The starting design is an antibody Fv directed at ribosome-binding factor A from Synergistota. No binding measurements enter this account; every structure and outcome is a computed prediction.

Target sequence: MATYRIDRINKEFLRLISEMLQTRIKRAEAAEAVLTRVSVSRDLSYAKVFYTLIDQDGREKVQAVLDSAAGPLRSMLGKEMHLRTIPELHFCYDDSENKARAMDELLDRVAELDARQKAERDARQ

Starting design: VH: EVQLVESGGGLVQPGGSLRLSCATSGYTFSTYIFHWVRQAPGKGLEWVASIFAINGKANYNQRFKGRFTISLDKSKRTAYLQMNSLRAEDTAVYYCASDNYDDDAYWGQGTLVTVSS VL: DIQMTQSPSSLSASVGDRVTITCRASQSLYLAGKNELHWYQQKPGKAPKVLISYASRLQSGVPSRFSGSGSGTDFTLTISSLQPEDFATYYCQHDFLLLLTFGQGTKVEIK

Predicted starting complex, target first:
Amino acid sequence: MATYRIDRINKEFLRLISEMLQTRIKRAEAAEAVLTRVSVSRDLSYAKVFYTLIDQDGREKVQAVLDSAAGPLRSMLGKEMHLRTIPELHFCYDDSENKARAMDELLDRVAELDARQKAERDARQ
Amino acid sequence: EVQLVESGGGLVQPGGSLRLSCATSGYTFSTYIFHWVRQAPGKGLEWVASIFAINGKANYNQRFKGRFTISLDKSKRTAYLQMNSLRAEDTAVYYCASDNYDDDAYWGQGTLVTVSS
Amino acid sequence: DIQMTQSPSSLSASVGDRVTITCRASQSLYLAGKNELHWYQQKPGKAPKVLISYASRLQSGVPSRFSGSGSGTDFTLTISSLQPEDFATYYCQHDFLLLLTFGQGTKVEIK
Repeated sequence: MATYRIDRINKEFLRLISEMLQTRIKRAEAAEAVLTRVSVSRDLSYAKVFYTLIDQDGREKVQAVLDSAAGPLRSMLGKEMHLRTIPELHFCYDDSENKARAMDELLDRVAELDARQKAERDARQ
Repeated sequence: EVQLVESGGGLVQPGGSLRLSCATSGYTFSTYIFHWVRQAPGKGLEWVASIFAINGKANYNQRFKGRFTISLDKSKRTAYLQMNSLRAEDTAVYYCASDNYDDDAYWGQGTLVTVSS
Repeated sequence: DIQMTQSPSSLSASVGDRVTITCRASQSLYLAGKNELHWYQQKPGKAPKVLISYASRLQSGVPSRFSGSGSGTDFTLTISSLQPEDFATYYCQHDFLLLLTFGQGTKVEIK
């Protein structure tokens, strides 16, 4: 029961914060952030809001804009969701796509090496 | 060069409807925020609505209680204000304005709407 | 809802005078390193023209006798030496969280 409630809050925060960043924060940096997930603490004291960037340049500027917008966004969430406690928002860069891309590139290199080694073995025969 | 030209104003009876247009040129339409601002005779400026060209989402002055709707037609590079259930107090010059994040704001010359029997 | 109070509502001044107009917001307009407060000039029968953006950034083509200052809730537009073309109505405007409100305006008249 509590798990389903938190999952629902996570989904609603993701939706609302994404919309608010694009419609209420007049900064290009806020529009560049792509939210990937929200993780709200069990007691609703804080929420981690994960984001990524299509363009890696300017991450520090995007982070600074998001940090400064956290208070206004929290206030708007309180009005929209009617929660007794509105979590503090903490924006975290999500580098899992970069790590996945690096792993894919590594796996591609291993596959190329395996194919080359197989071809060399087949040619000796 | 950015240009905004309003049109569609005129005389309309109370309870009637009118659609204003704001034709735009001189920039990439999708990166802009468009606004309607009105000014009653002898009065100050009053914000009506805004719309984001990138996603079509809109913000409204609550005073108009859904009587007014802002919209876009990207293919015509035009913003619109649909005004319904018009009242005498809606008589004003209606300005179209636009900005993007850090650029200068641009304003049209306005179009007069008169609501009178 | 953010209330905007502009003072004075009107003033009379002579060419060469220093003019100061204030704008007070009911809550802070500071967001992400900038104050979301802007100053406009409007002459009769004309569209408003932006003078100052983000409290202090002078718009291109605006004379340097215009300046803006302030932060948070209190903002000031200053005209250091009034010129004949400066007799107009001035508005402050915020777009905090992209909800826009104009001040009541200040009419600057020839004495």

H: marks the heavy chain, L: the light chain, and unprefixed residues belong to the target. Numbering is sequential along each chain, not an antibody scheme.

The Fv sits over a basic loop, Ile25–Lys26–Arg27, and nearby helices. H:Asp99 and L:Asp95 form salt bridges with Lys26, and L:Glu36 forms one with Arg27. CDR-H2 meets Gln22, Thr23 and Arg24, while the light chain reaches a helical surface from Val65 to Met76.

## Step 1: H:101 and L:98

H:Tyr101→Gln with L:Leu98→Tyr is predicted to be strongly deleterious. In CDR-H3, H:Tyr101 lies against Lys26, Arg27 and Ala28, and in CDR-L3, L:Leu98 rests on Arg24 and Lys26. The variant cannot be placed reliably. Either the lost ring or the added bulk could be responsible, and the starting design stays.

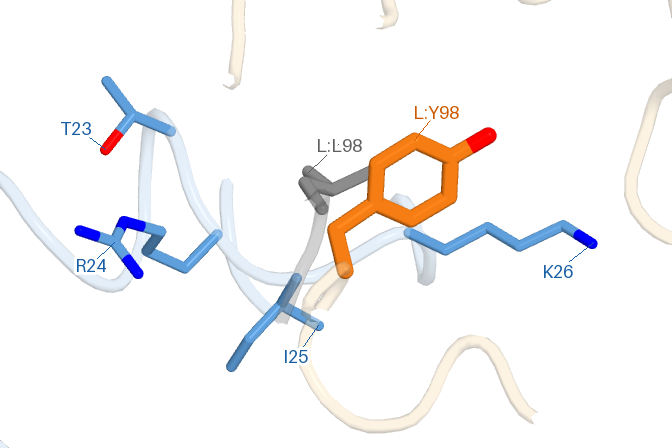
L:Leu98→Tyr near Arg24 and Lys26, with the old side chain gray, the new one orange and target residues blue. These views use one predicted model apiece and draw its polar contacts as dashes; the discussion ignores those that don't recur across predictions.

## Step 2: H:55 and L:32

H:Asn55→Gly with L:Ala32→Tyr falls far behind in the prediction. H:Asn55 in CDR-H2 hydrogen-bonds to Gln22. L:Ala32 in CDR-L1 fits against Arg27 and Val65, its backbone bonding to Ser68. No dependable binding mode emerges, perhaps because glycine gives up the hydrogen bond or tyrosine crowds the alanine's space.

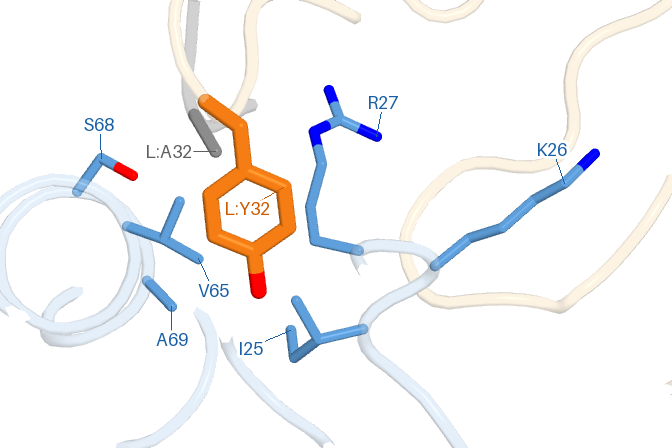
L:Ala32→Tyr overlaid on the earlier pose, near Arg27, Val65 and Ser68.

## Step 3: H:99 and L:95

H:Asp99→Gln with L:Asp95→Gly underperforms badly in silico. These CDR-H3 and CDR-L3 aspartates both pair with Lys26, and without them the model finds no convincing arrangement. Enclosing a lysine without a countercharge is costly, which is a likely explanation.

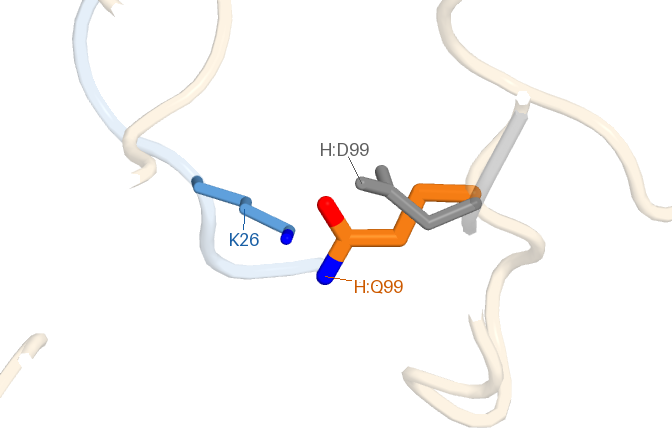
H:Asp99→Gln beside Lys26, superposed on the earlier pose.

## Step 4: H:31 and H:54

H:Thr31→Asp with H:Ile54→Arg is predicted to be beneficial. Neither original residue touches the target consistently. H:Asp31 in CDR-H1 still does not, and H:Arg54 in CDR-H2 only grazes Ala31, although H:Ile33 now leans on Lys26. These contacts say little about the cause of the gain. Both mutations are carried forward in the best design so far.

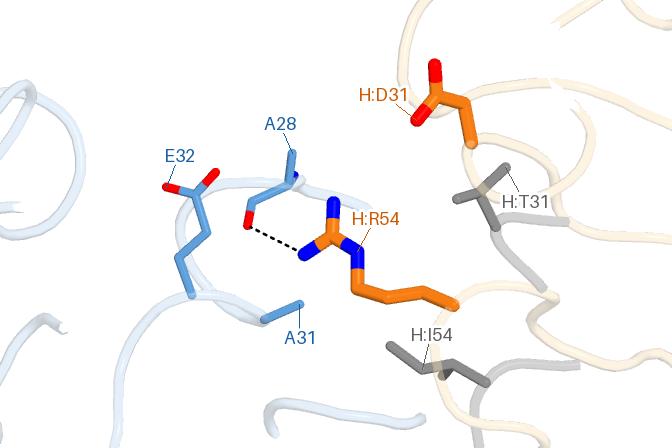
H:Ile54→Arg and H:Thr31→Asp, with Ala28, Ala31 and Glu32 drawn.

## Step 5: H:101 and L:31

H:Tyr101→Gln with L:Leu31→Phe outperforms the best design so far in silico. The glutamine gives up the tyrosine's contact with Lys26 and Ala28, but keeps Arg27 and hydrogen-bonds to Glu29. In CDR-L1, the leucine touches Pro72 and bonds to Arg27 through its backbone, whereas the phenylalanine settles on Ile25 and Ala69, a nonpolar patch that plausibly suits a ring.

CDR-H2 also gains: H:Phe52 meets Lys26, and H:Arg54 and H:Asn55 bond to the backbones of Ile25 and Gln22, respectively. Both mutations are kept, with the credit unresolved. The glutamine's presence here suggests that L:Tyr98 was the trouble in step 1, though the background differs.

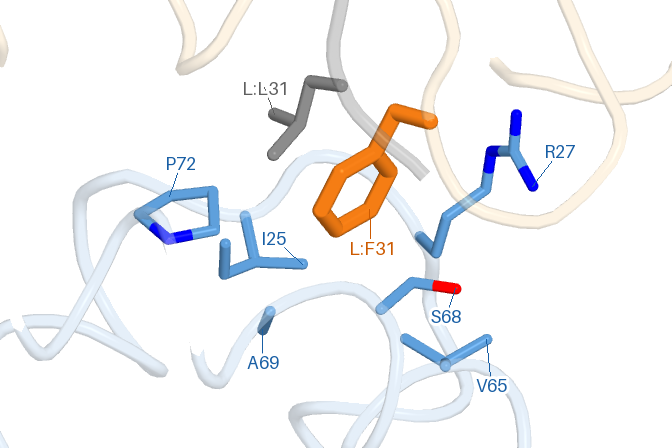
L:Leu31→Phe among Ile25, Arg27, Ala69 and Pro72.

## Step 6: H:55 and L:97

H:Asn55→Leu with L:Leu97→Glu scores far below the best design so far. Leucine cannot replace the asparagine's hydrogen bond to the Gln22 backbone. L:Leu97 in CDR-L3 covers Pro72 and Met76 while its backbone bonds to Arg24, so glutamate would bring charge onto a greasy surface. Either could explain why the variant finds no clear placement.

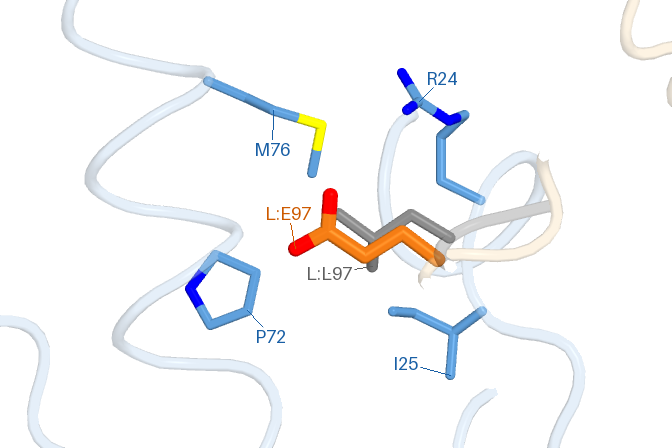
L:Leu97→Glu laid onto the earlier pose, near Arg24, Pro72 and Met76.

## Step 7: H:52 and H:57

For H:Phe52→Glu with H:Lys57→Asn, the predicted effect is severely deleterious. Both original CDR-H2 residues lie against Thr23, and the ring also contacts Lys26. The complex becomes too uncertain to read. Glutamate might seem a good partner for lysine, but this spot probably needs nonpolar surface more than another acid.

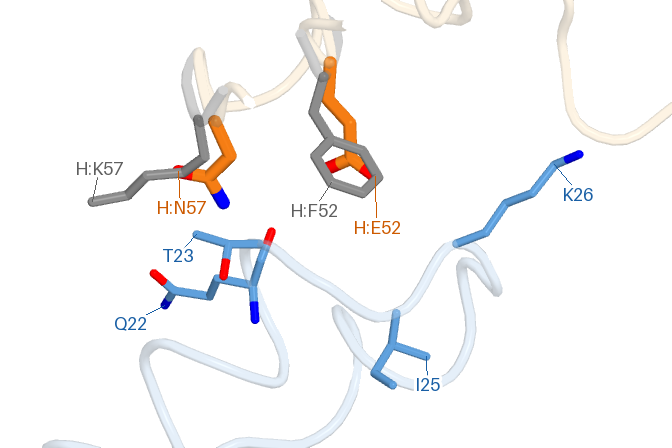
H:Phe52→Glu and H:Lys57→Asn on the earlier pose, near Thr23 and Lys26.

## Step 8: H:52 and H:54

H:Phe52→Tyr with H:Arg54→Val comes out far behind in the prediction. The tyrosine keeps Thr23, reaches Gln22, and trades packing on Lys26 for a hydrogen bond to its backbone. Valine loses the arginine's bond to the Ile25 backbone and its contact with Ala31. That loss may outweigh anything the new hydroxyl offers.

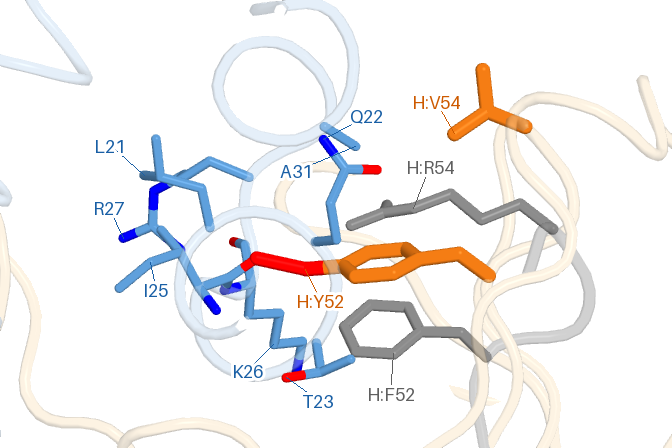
H:Phe52→Tyr and H:Arg54→Val around Gln22, Thr23, Ile25, Lys26 and Ala31.

## Step 9: H:54 and L:95

H:Arg54→Gly with L:Asp95→Asn is predicted to be highly deleterious. Glycine removes the side chain that reaches the Ile25 backbone, while asparagine keeps the aspartate's shape without the charge that pairs with Lys26. The model gives no trustworthy complex, and either loss could account for that.

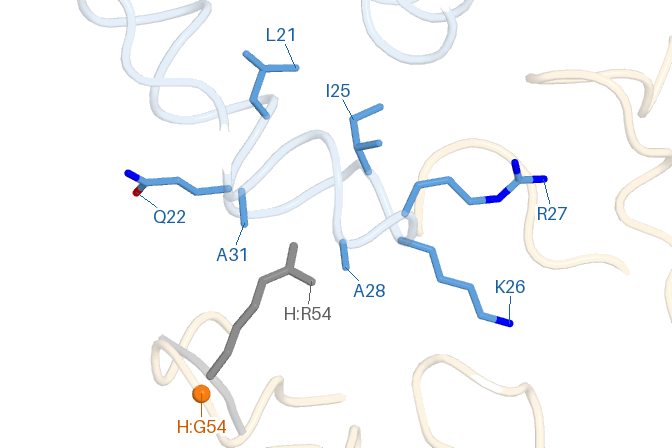
H:Arg54→Gly overlaid on the earlier pose, near Ile25 and Ala31.

## Step 10: H:33 and H:54

H:Ile33→Val with H:Arg54→Pro underperforms by a wide margin in silico. Valine in CDR-H1 preserves the isoleucine's contact with Lys26, but proline only brushes Ala31 and cannot donate a hydrogen bond to Ile25. H:Phe52 shifts from Thr23 to Arg27, while L:Leu97 and L:Leu98 pick up Arg24 and Ile25, respectively. The proline is the likelier culprit, since it also constrains the loop.

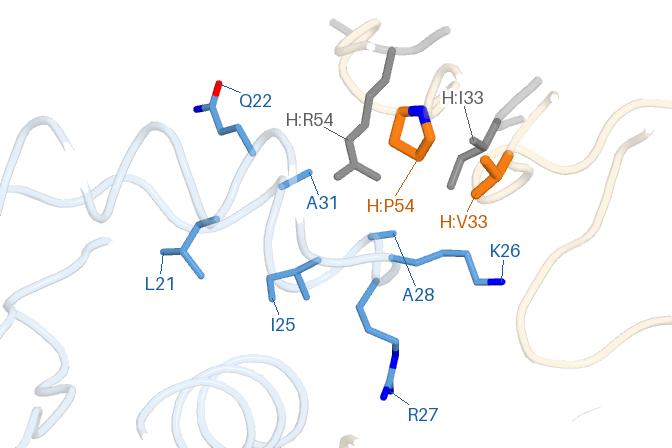
H:Arg54→Pro and H:Ile33→Val, with Ile25, Lys26 and Ala31 drawn.

## Step 11: H:54 and L:96

H:Arg54→Ser with L:Phe96→Met scores below the best design so far. In CDR-L3, methionine skims Pro72 just as phenylalanine does. Serine loses Ile25 and Ala31, suggesting that polarity is insufficient without the arginine's reach. H:Asn59 now rests on Thr23 and Arg24, and L:Leu97 exchanges its backbone bond to Arg24 for packing.

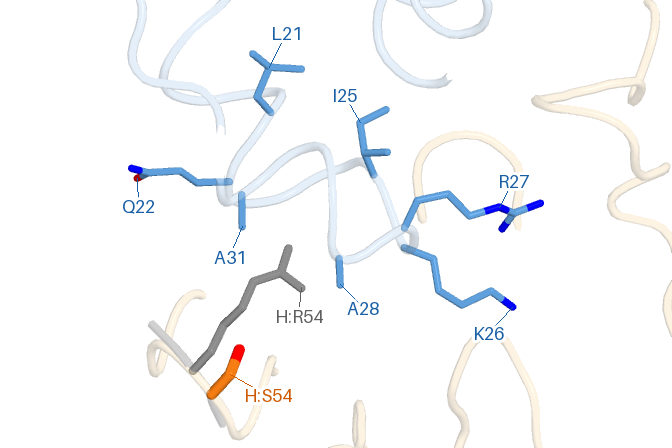
H:Arg54→Ser, shown with Ile25, Lys26 and Ala31.

## Step 12: L:32 and L:97

L:Ala32→Leu with L:Leu97→Asp trails far behind in the prediction. The alanine sits close enough to Arg27 to bond through its backbone, so leucine may not fit. Aspartate, like glutamate in step 6, would face the nonpolar Pro72 and Met76. With no credible placement for the variant, both explanations remain inferences.

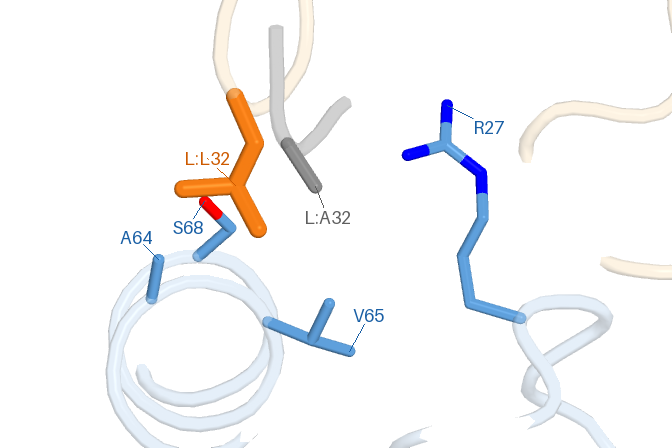
L:Ala32→Leu superposed on the earlier pose, near Arg27, Val65 and Ser68.

## Step 13: H:33 and L:96

H:Ile33→Phe with L:Phe96→Leu is predicted to be strongly deleterious. The new ring still touches Lys26, while the leucine loses the faint contact with Pro72. H:Phe52 comes away from Thr23 and Lys26, and H:Arg54 swaps its Ile25 bond for a salt bridge with Glu32. L:Leu98 gains Ile25. The bulkier residue at H:33 may be pushing CDR-H2 out of place.

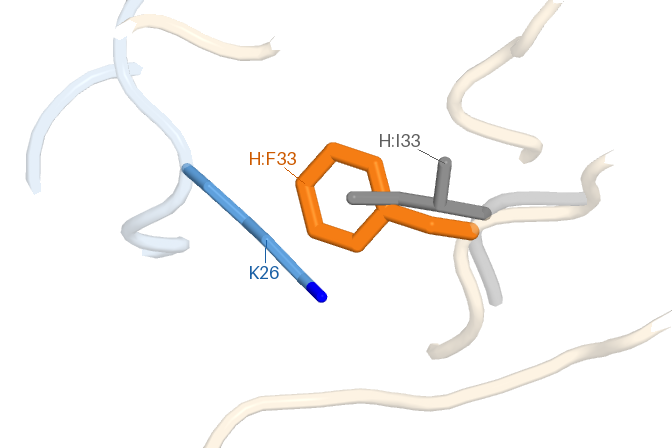
H:Ile33→Phe next to Lys26.

## Step 14: L:98

L:Leu98→Asn comes out ahead in the prediction. Leucine contacts Arg24 and Lys26, whereas asparagine keeps only Arg24. Elsewhere, H:Lys57 gains a salt bridge with Glu19. As the only mutation, it earns the credit and is carried forward. A compact polar residue may suit these charged neighbours better, which would also fit the result with tyrosine in step 1.

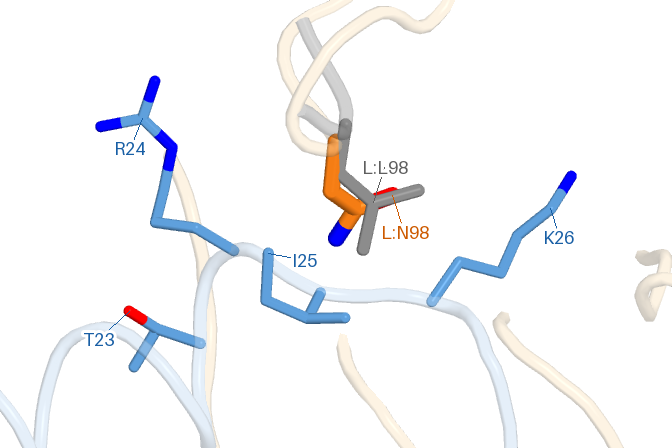
L:Leu98→Asn beside Arg24 and Lys26.

## Step 15: H:101 and L:99

H:Gln101→Arg with L:Leu99→Pro scores far below the best design so far. The glutamine now hydrogen-bonds to Arg27 and lies along it, so arginine would bring like charges together. Proline replaces a leucine resting on Arg24 and may distort CDR-L3. The variant has no well-defined position on the target.

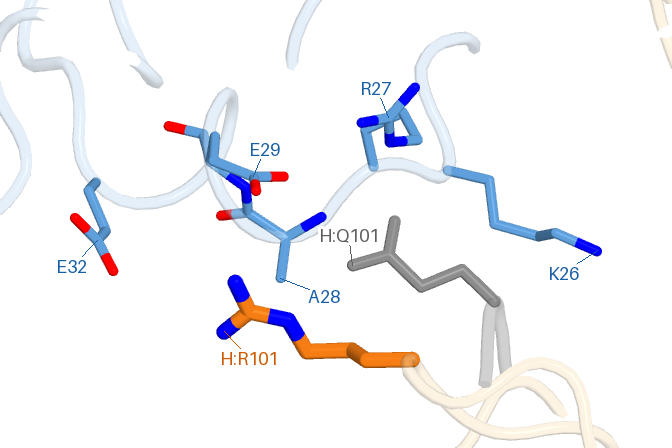
H:Gln101→Arg laid onto the earlier pose, near Lys26, Arg27 and Glu29.

## The resulting design

The overall best is the design from step 14, carrying H:Thr31→Asp, H:Ile54→Arg, H:Tyr101→Gln, L:Leu31→Phe and L:Leu98→Asn. It far outperforms the start in silico, although its modelled interface is only moderately confident.

Final design: VH: EVQLVESGGGLVQPGGSLRLSCATSGYTFSDYIFHWVRQAPGKGLEWVASIFARNGKANYNQRFKGRFTISLDKSKRTAYLQMNSLRAEDTAVYYCASDNQDDDAYWGQGTLVTVSS VL: DIQMTQSPSSLSASVGDRVTITCRASQSLYFAGKNELHWYQQKPGKAPKVLISYASRLQSGVPSRFSGSGSGTDFTLTISSLQPEDFATYYCQHDFLNLLTFGQGTKVEIK

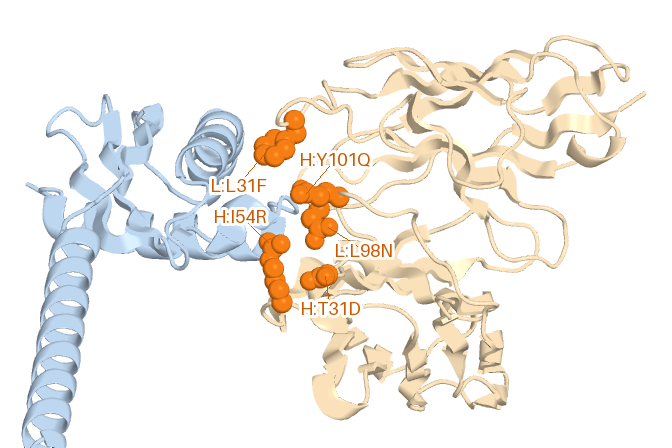
The final complex, with the target pale blue, the binder pale orange and side chains that differ from the start as orange spheres.

## What this target wants

The predictions favor an interface built around Lys26. H:Asp99 and L:Asp95 supply countercharge, L:Tyr54 adds a hydrogen bond, and H:Ile33 and H:Phe52 provide nonpolar packing.

Around that core, they favor hydrogen bonds to the target's backbone: the long H:Arg54 to Ile25 and Lys26, H:Asn55 to Gln22, and H:Asn59 to Thr23. H:Lys57 pairs with Glu19. Neutral amides suit H:101 beside Arg27 and L:98 beside Arg24, while hydrophobic residues suit L:31 over Ile25 and Ala69, and L:97 over Pro72.

The predictions argue against neutralizing the aspartates at Lys26, shortening H:Arg54, adding acids at H:52 or L:97, enlarging H:33, L:32 or L:98, and placing arginine at H:101 or proline at L:99. These warnings all come from paired mutations, so they are less certain than the isolated preference for asparagine over leucine at L:98.